The target is a bacterial OsmC-like protein.

Target sequence: MEEIHFYQVNVKWEKDRIGIASAPGLSSIQVATPPEFPGGHPGIWSPEHLFVASVNSCYMTTFLAIAKNSKLEFSDFESSANGKLEMVEGRYSITEIVLDAKIRISNESDRAKALKVMEKSEKVCLISNSIKTVVRLTANVVNFV

Starting minibinder: GREERRAILREILRYARRLDDKERFQRELRRYMYRQLGYENEGDEDSWLVDFIANVLAGEQDPRSISILFALLEDDEPAFEALVAFYRRWRR

Predicted starting complex, target first:
Amino acid sequence: MEEIHFYQVNVKWEKDRIGIASAPGLSSIQVATPPEFPGGHPGIWSPEHLFVASVNSCYMTTFLAIAKNSKLEFSDFESSANGKLEMVEGRYSITEIVLDAKIRISNESDRAKALKVMEKSEKVCLISNSIKTVVRLTANVVNFV
Amino acid sequence: GREERRAILREILRYARRLDDKERFQRELRRYMYRQLGYENEGDEDSWLVDFIANVLAGEQDPRSISILFALLEDDEPAFEALVAFYRRWRR
Repeated sequence: MEEIHFYQVNVKWEKDRIGIASAPGLSSIQVATPPEFPGGHPGIWSPEHLFVASVNSCYMTTFLAIAKNSKLEFSDFESSANGKLEMVEGRYSITEIVLDAKIRISNESDRAKALKVMEKSEKVCLISNSIKTVVRLTANVVNFV
Repeated sequence: GREERRAILREILRYARRLDDKERFQRELRRYMYRQLGYENEGDEDSWLVDFIANVLAGEQDPRSISILFALLEDDEPAFEALVAFYRRWRR
């Protein structure tokens, strides 16, 4: 039997275009309309940021799980994500997210394996596979030993 | 189909979870799958997938690793077929 998991979140309006997002056992964060839209607030996470961040963080956690079980040694991981918001048939949509990921490996002989693990991690990321947005990966492997 | 493939994978996971000698299962699975997929040693760039499969089946089988396992095998027919073939031979 497949396991089912629930992830509960809440948001409560505070003022203006700002709210407080929370979840059981987690630190709360402010969320707001981004500054590009009327009434938006600079310096605060937006739904757009959270959407893009969910893909970016899912990529990291997927990579970590695969690397752990695949005998791939690495010393550092970083990824950034850029989401494109544009008008499509009269509606705004985040149509594309480009991940730019870099890992530092311990053994140069692992370079080809590392690139394959990075690419496969994007293809099997559950968040990327739960959304309509096209997700692309630029993978970089470095070894500064 | 997809449902049939997932049913077989769930069966394999259940069987492996209950094994007494998981280390022997893991070792023989690696040996069989390396040969079937053309990997002659652990240095092969594609060996990571066999290692992942072996470690997930023989390990704690946490939900995240299981989800990744299903997704990886859905995207890799040769690996899926090799795993099923190994499982069916092992059960005999």

Every structure here, and every gain, loss or tie, was computed rather than measured.

Round 1 tried R14->P, E45->L and A71->G in the binder, and predicted affinity was reduced. L45 still touched target A112 but lacked the glutamate's salt bridge to K116, while G71 lost most of the contact with target V124. Proline and glycine also tend to destabilize helices, so any of the mutations could have hurt. The starting design remained the template.

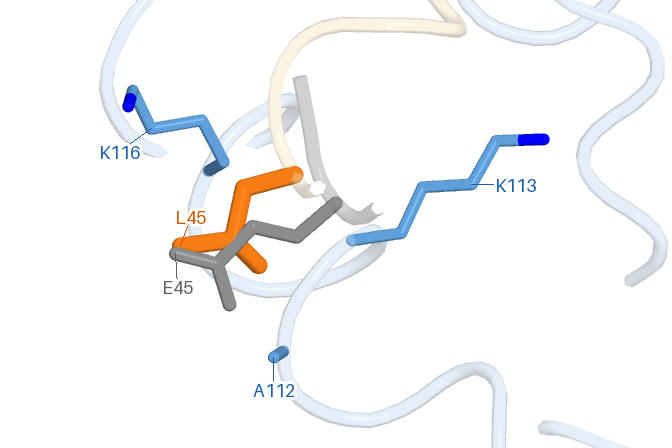
E45->L near target A112, K113 and K116, with the old side chain gray, the new one orange and target residues blue. The close-ups each come from a single predicted structure, whose polar contacts are dashed; the text goes by what most predictions agree on, which may be fewer bonds.

In round 2, with R6->N, E42->L and L72->P, predicted affinity went down sharply. No reliable bound structure emerged. In the template, R6 and E42 paired with target E2 and K71, and L72 rested against target K120 and V124. Removing those charges while putting proline into helix 4 probably damaged both interface and fold.

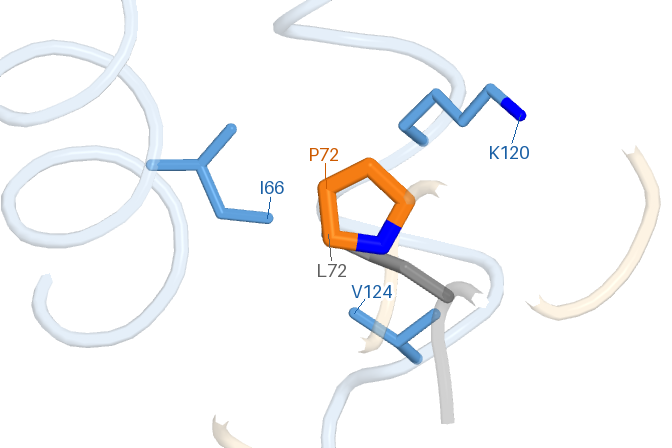
L72->P beside target I66, K120 and V124.

With R30->I, R31->A and P63->A in round 3, the binder's affinity was predicted to hold steady. I30 removed a positive charge near target K71, with no evident net benefit. Position 31 made no lasting contact, and either residue at 63 only grazed target E3 and H5. The template was kept.

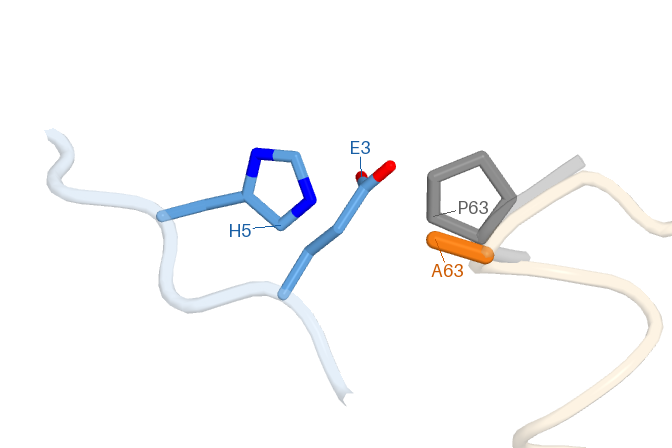
P63->A near target E3 and H5.

Round 4 brought D51->Y, P63->A and D75->E, and the modelled grip was no tighter or looser. Y51 lay against target S70 and K71, as the aspartate had, while E75 lost the salt bridge to target K120. A gain and a loss may have cancelled, but nothing was carried forward.

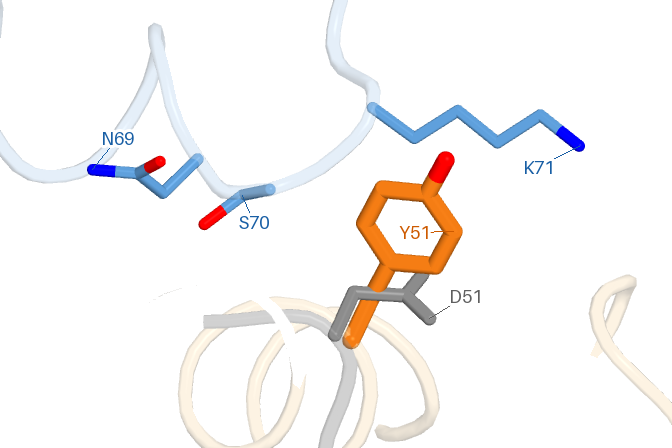
D51->Y beside target N69, S70 and K71.

After W48->D and S65->N in round 5, the binder showed a large predicted loss in affinity and could not be placed with confidence. S65 had only brushed target N69, whereas W48 had covered target I66, K113, V117 and K120. The likelier cause was putting a small, charged residue on that surface of hydrophobic side chains and lysine stems.

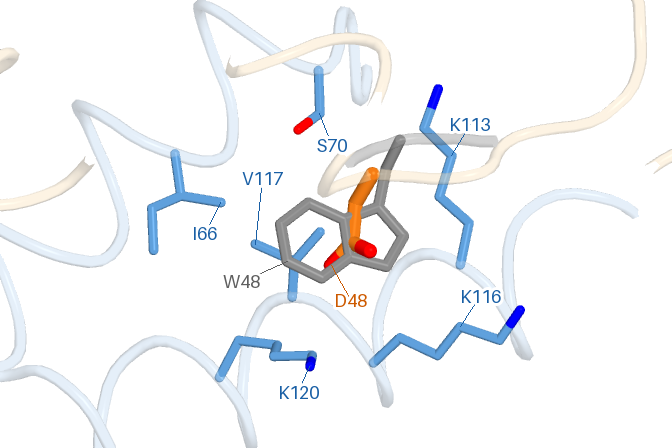
W48->D among target I66, K113, V117 and K120.

Round 6 made the mutations D51->G, F52->I and P63->I, and the computed outcome was a steep decline. There was no trustworthy complex to inspect. F52 had contacted target I66 and N69, with a backbone hydrogen bond to the latter. Glycine next to a beta-branched isoleucine may have unsettled this stretch of helix 3.

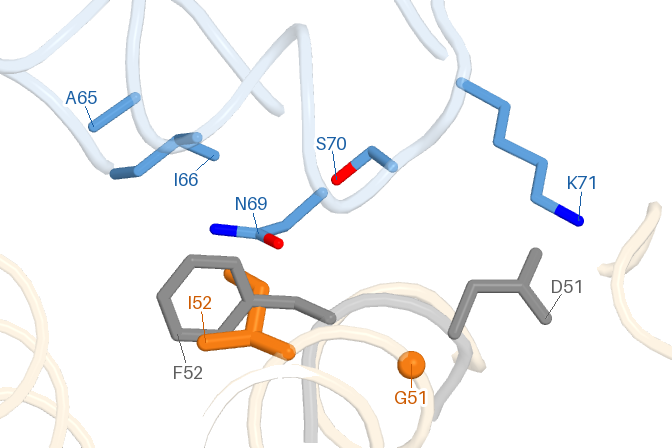
F52->I and D51->G near target I66, N69, S70 and K71.

Predicted affinity after round 7's R10->K, E42->D and D51->M was improved, and this became the template. The contacts did not readily explain it: the salt bridges from positions 10 and 42 to target E2 and K71 disappeared, as did F52's backbone hydrogen bond. Binder R30 no longer sat close to the like-charged target K71, and methionine may have fitted target S70 and K71 better than aspartate, but no mutation was tested alone.

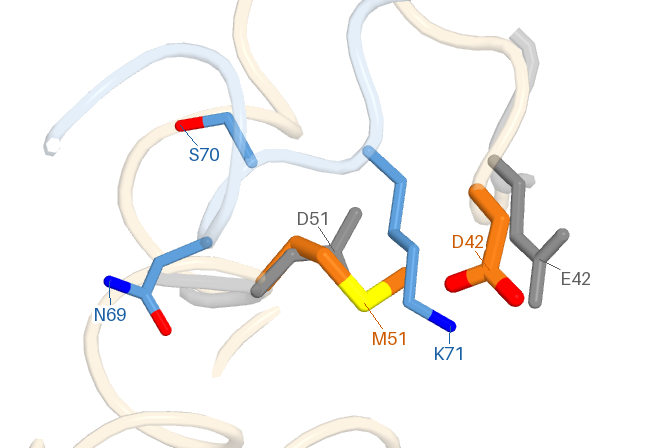
D51->M and E42->D near target N69, S70 and K71.

For round 8's G43->H, E45->P and W48->Y, predicted affinity went up, and all three were kept. Where glycine had made no lasting contact, H43 met target S109 and hydrogen-bonded to D110. P45 gave up a salt bridge but stayed against target A112 and K116, near the start of helix 3, where proline is usually tolerated. Y48 kept the tryptophan's partners and added packing against target S70 and K116. Binder D75 also gained a salt bridge to target K123.

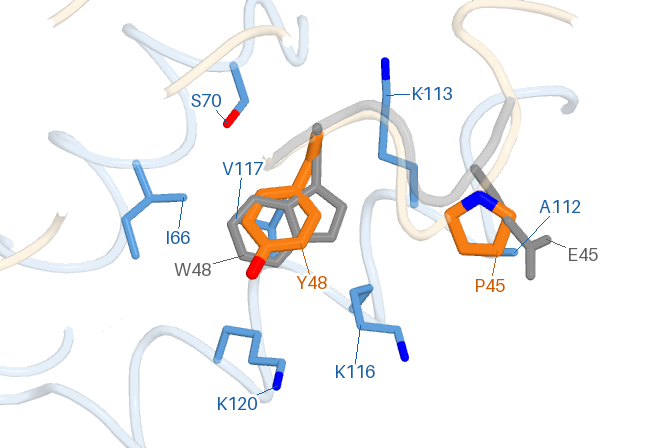
W48->Y and E45->P among target I66, S70, A112, K116 and V117.

With K10->V, I66->M and L72->E on the binder in round 9, affinity was predicted to fall a long way. Binder positions 10 and 66 remained near target M1. E72 formed a salt bridge with target K120 and still touched V124, but that pairing probably could not repay the cost of burying a charge where leucine had been.

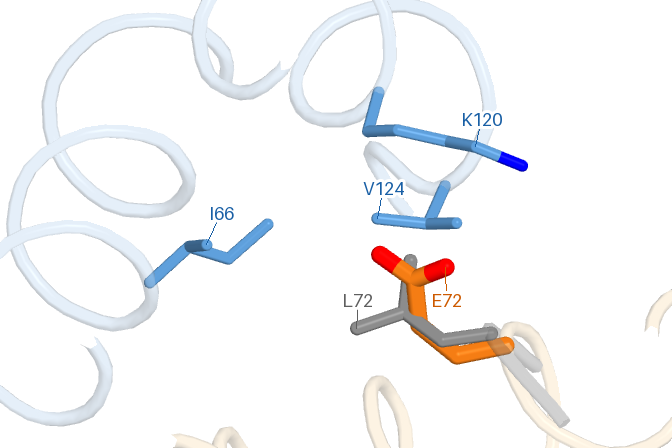
L72->E beside target I66, K120 and V124.

Round 10 tested Y48->F, F52->M and N55->Q, and the modelled grip was about as tight as before. F48 kept all the tyrosine's packing partners without the hydrogen bond to target S70, suggesting that the ring mattered more than the hydroxyl. M52 still covered target I66 and N69. Q55 lost the hydrogen bond to the target's N69 backbone but reached K71. The template stood.

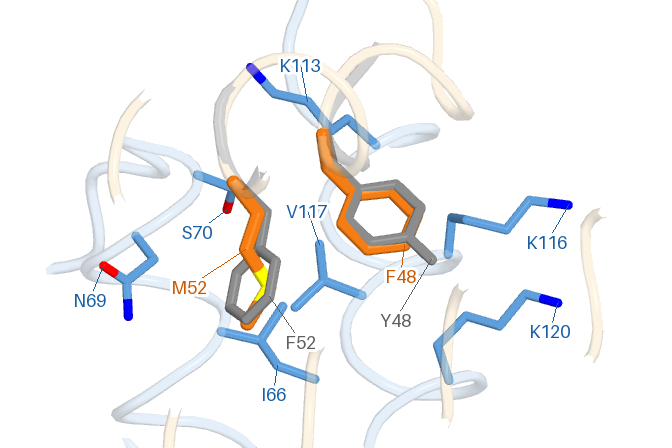
Y48->F and F52->M near target I66, N69, S70 and V117.

After K10->R, H43->R and R64->Q in round 11, the binder showed predicted parity with the template. R10 restored the salt bridge to target E2, R43 hydrogen-bonded to target S109 instead of D110, and Q64 lost the hydrogen bond to target T61. These polar contacts seemed open to trading, and none of the mutations was adopted.

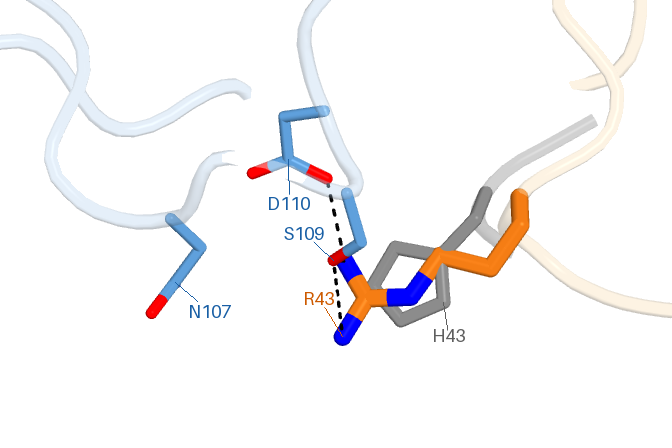
H43->R near target N107, S109 and D110.

Round 12 introduced H43->Q and M51->H, and the computed result was essentially no change. Q43 stayed against target S109 without bonding to D110, and H51 took over the methionine's contacts with target S70 and K71. A new salt bridge from binder D42 to target K71 may have offset the lost hydrogen bond. The template stayed as it was.

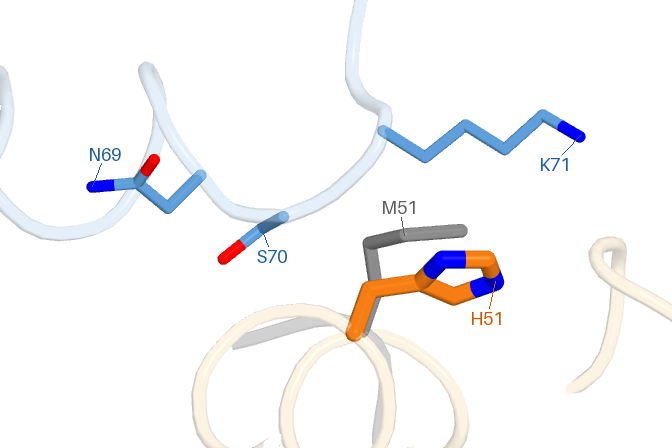
M51->H beside target N69, S70 and K71.

Predicted affinity after the binder mutations Y48->N and I66->M in round 13 was greatly reduced. No convincing binding mode remained. Binder I66 had touched only target M1, while Y48 had spanned the patch from target I66 to V117 and K120. As with aspartate earlier, a small polar residue at 48 probably could not replace an aromatic ring.

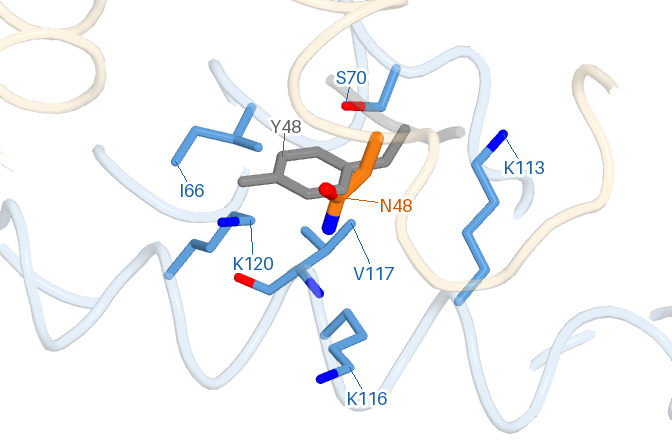
Y48->N among target I66, S70, K113, K116, V117 and K120.

In round 14, with M51->Y and E60->D, predicted affinity went up, giving a new template. Loop position 60 made no lasting contact either way. Y51 lay on target S70 and K71, and binder D42 now also leaned on that lysine. A broad ring against the lysine's stem is a plausible explanation, although D60 may have contributed indirectly, and Y51 had brought no net gain alongside different mutations in round 4.

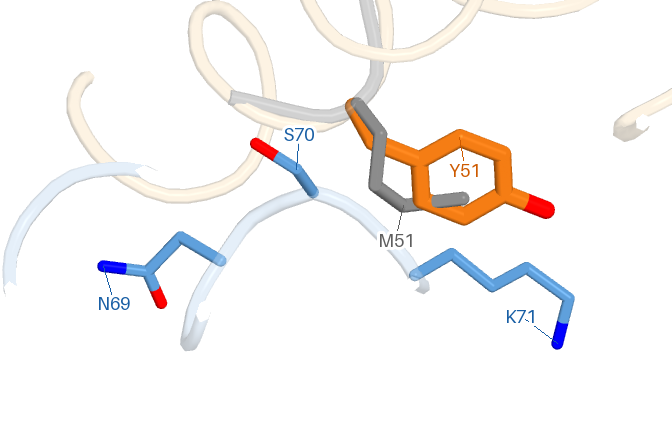
M51->Y beside target N69, S70 and K71.

When the binder carried R14->E, D20->E and P63->A in round 15, its predicted affinity held steady, so the template was retained. Neither 14 nor 20 engaged the target consistently, which may be why even a charge reversal at 14 was tolerated. A63 touched target E3 as proline had.

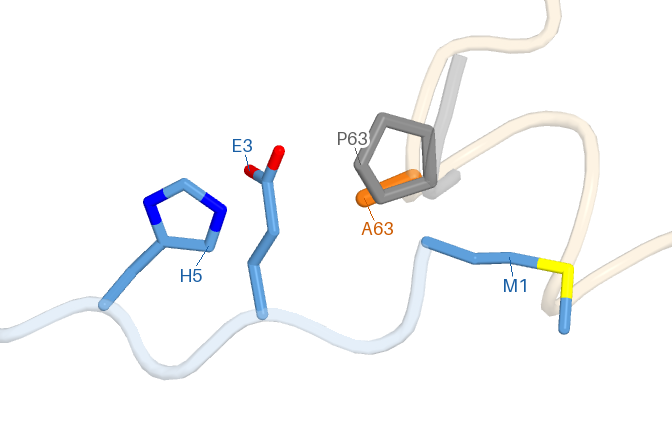
P63->A near target M1, E3 and H5.

Round 16 paired D42->E with P63->A, and the modelled grip was looser than before. The contacts gave no reason: E42 kept the packing on target K71 and the backbone hydrogen bond with K113, and A63 still met target E3. Since P63->A had appeared in several neutral variants, the longer side chain at 42 was the stronger suspect.

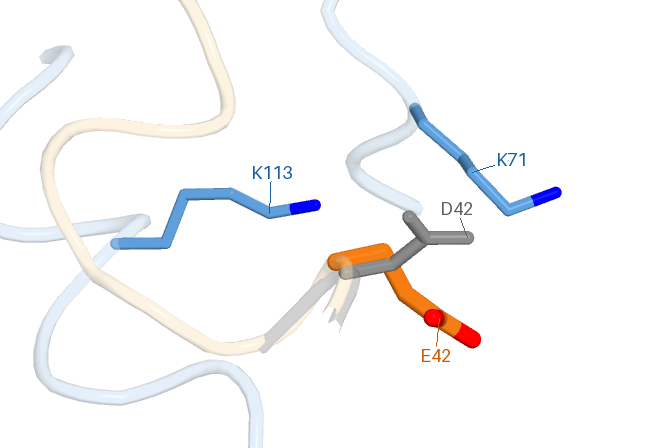
D42->E near target K71 and K113.

After F52->I, A71->L and L72->E in round 17, the binder showed a heavy predicted loss in affinity, with no dependable placement on the target. F52 and L72 had both packed against target I66, and A71 and L72 against target V124. Branching at 52, bulk at 71 and charge at 72 could each have disrupted this hydrophobic cluster. Both I52 and E72 had featured in earlier large losses.

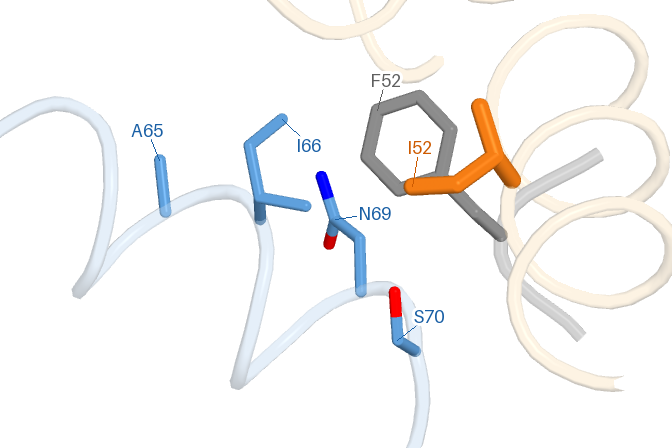
F52->I near target A65, I66, N69 and S70.

Round 18 made the mutations D44->N, P63->L and D75->A, and the computed outcome was a decline. Position 44 only skimmed target K113 before and after. L63 exchanged packing on target E3 for glancing contacts nearby, and A75 lost both the packing and the salt bridge with target K123. Either of those losses could have been responsible.

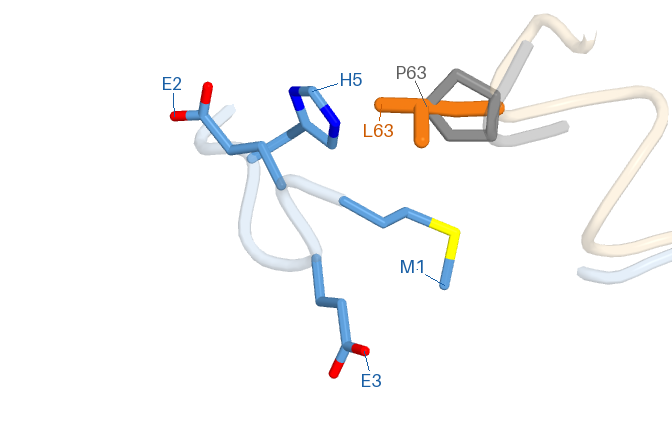
P63->L near target M1, E2, E3 and H5.

Predicted affinity after F52->L, P63->H and I68->Y in round 19 was reduced. Y68 kept contact with target I66, added T62, A65 and V124, and hydrogen-bonded to T62, while H63 stayed on target E3. L52, however, kept only its backbone hydrogen bond to target N69. The lost packing at 52 may have outweighed the new contacts, or tyrosine may have been too bulky at 68.

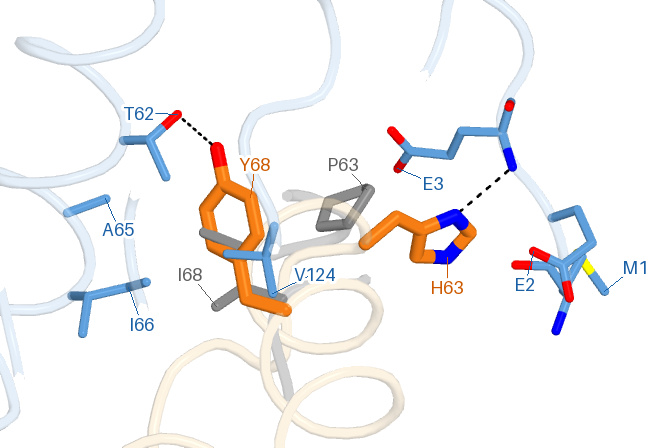
I68->Y and P63->H near target E3, T62, A65, I66 and V124.

The best design overall came from round 14 and was predicted to bind far better than the start. It carried R10->K, E42->D, G43->H, E45->P, W48->Y, D51->Y and E60->D.

Final sequence: GREERRAILKEILRYARRLDDKERFQRELRRYMYRQLGYENDHDPDSYLVYFIANVLAGDQDPRSISILFALLEDDEPAFEALVAFYRRWRR

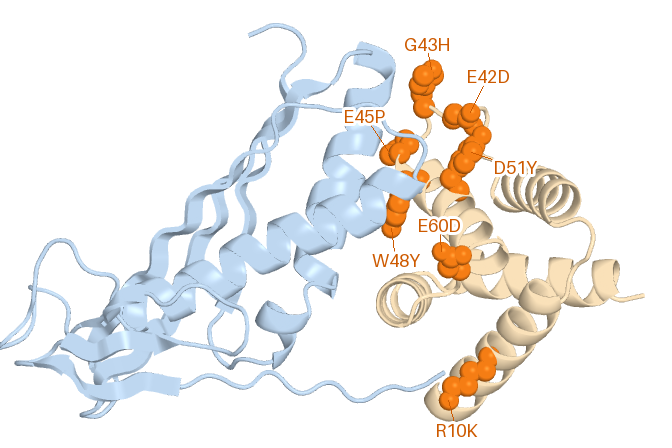
The final complex, with the target pale blue, the binder pale orange and side chains that differ from the start as orange spheres.

For this target, the predictions favor a hydrophobic center on binder helices 3 and 4. That means an aromatic ring at 48 against target I66, V117 and the surrounding lysine stems, phenylalanine or possibly methionine at 52 against target I66 and N69, and leucine at 72 against target I66, K120 and V124, supported by binder I68 and A71. Position 51 accepts several side chains over target S70 and K71, with tyrosine in the best combination.

Around that center, they favor aspartate at 42 and 75, near target K71 and K123 respectively, and H43 and P45 beside target S109 to K116, although those two arrived together with Y48. Positions 10, 43, 55 and 64 appear to tolerate polar swaps. The things to avoid, each seen only alongside other mutations, are small polar residues at 48, isoleucine or leucine at 52, glutamate or proline at 72, and glycine within the contacting helices.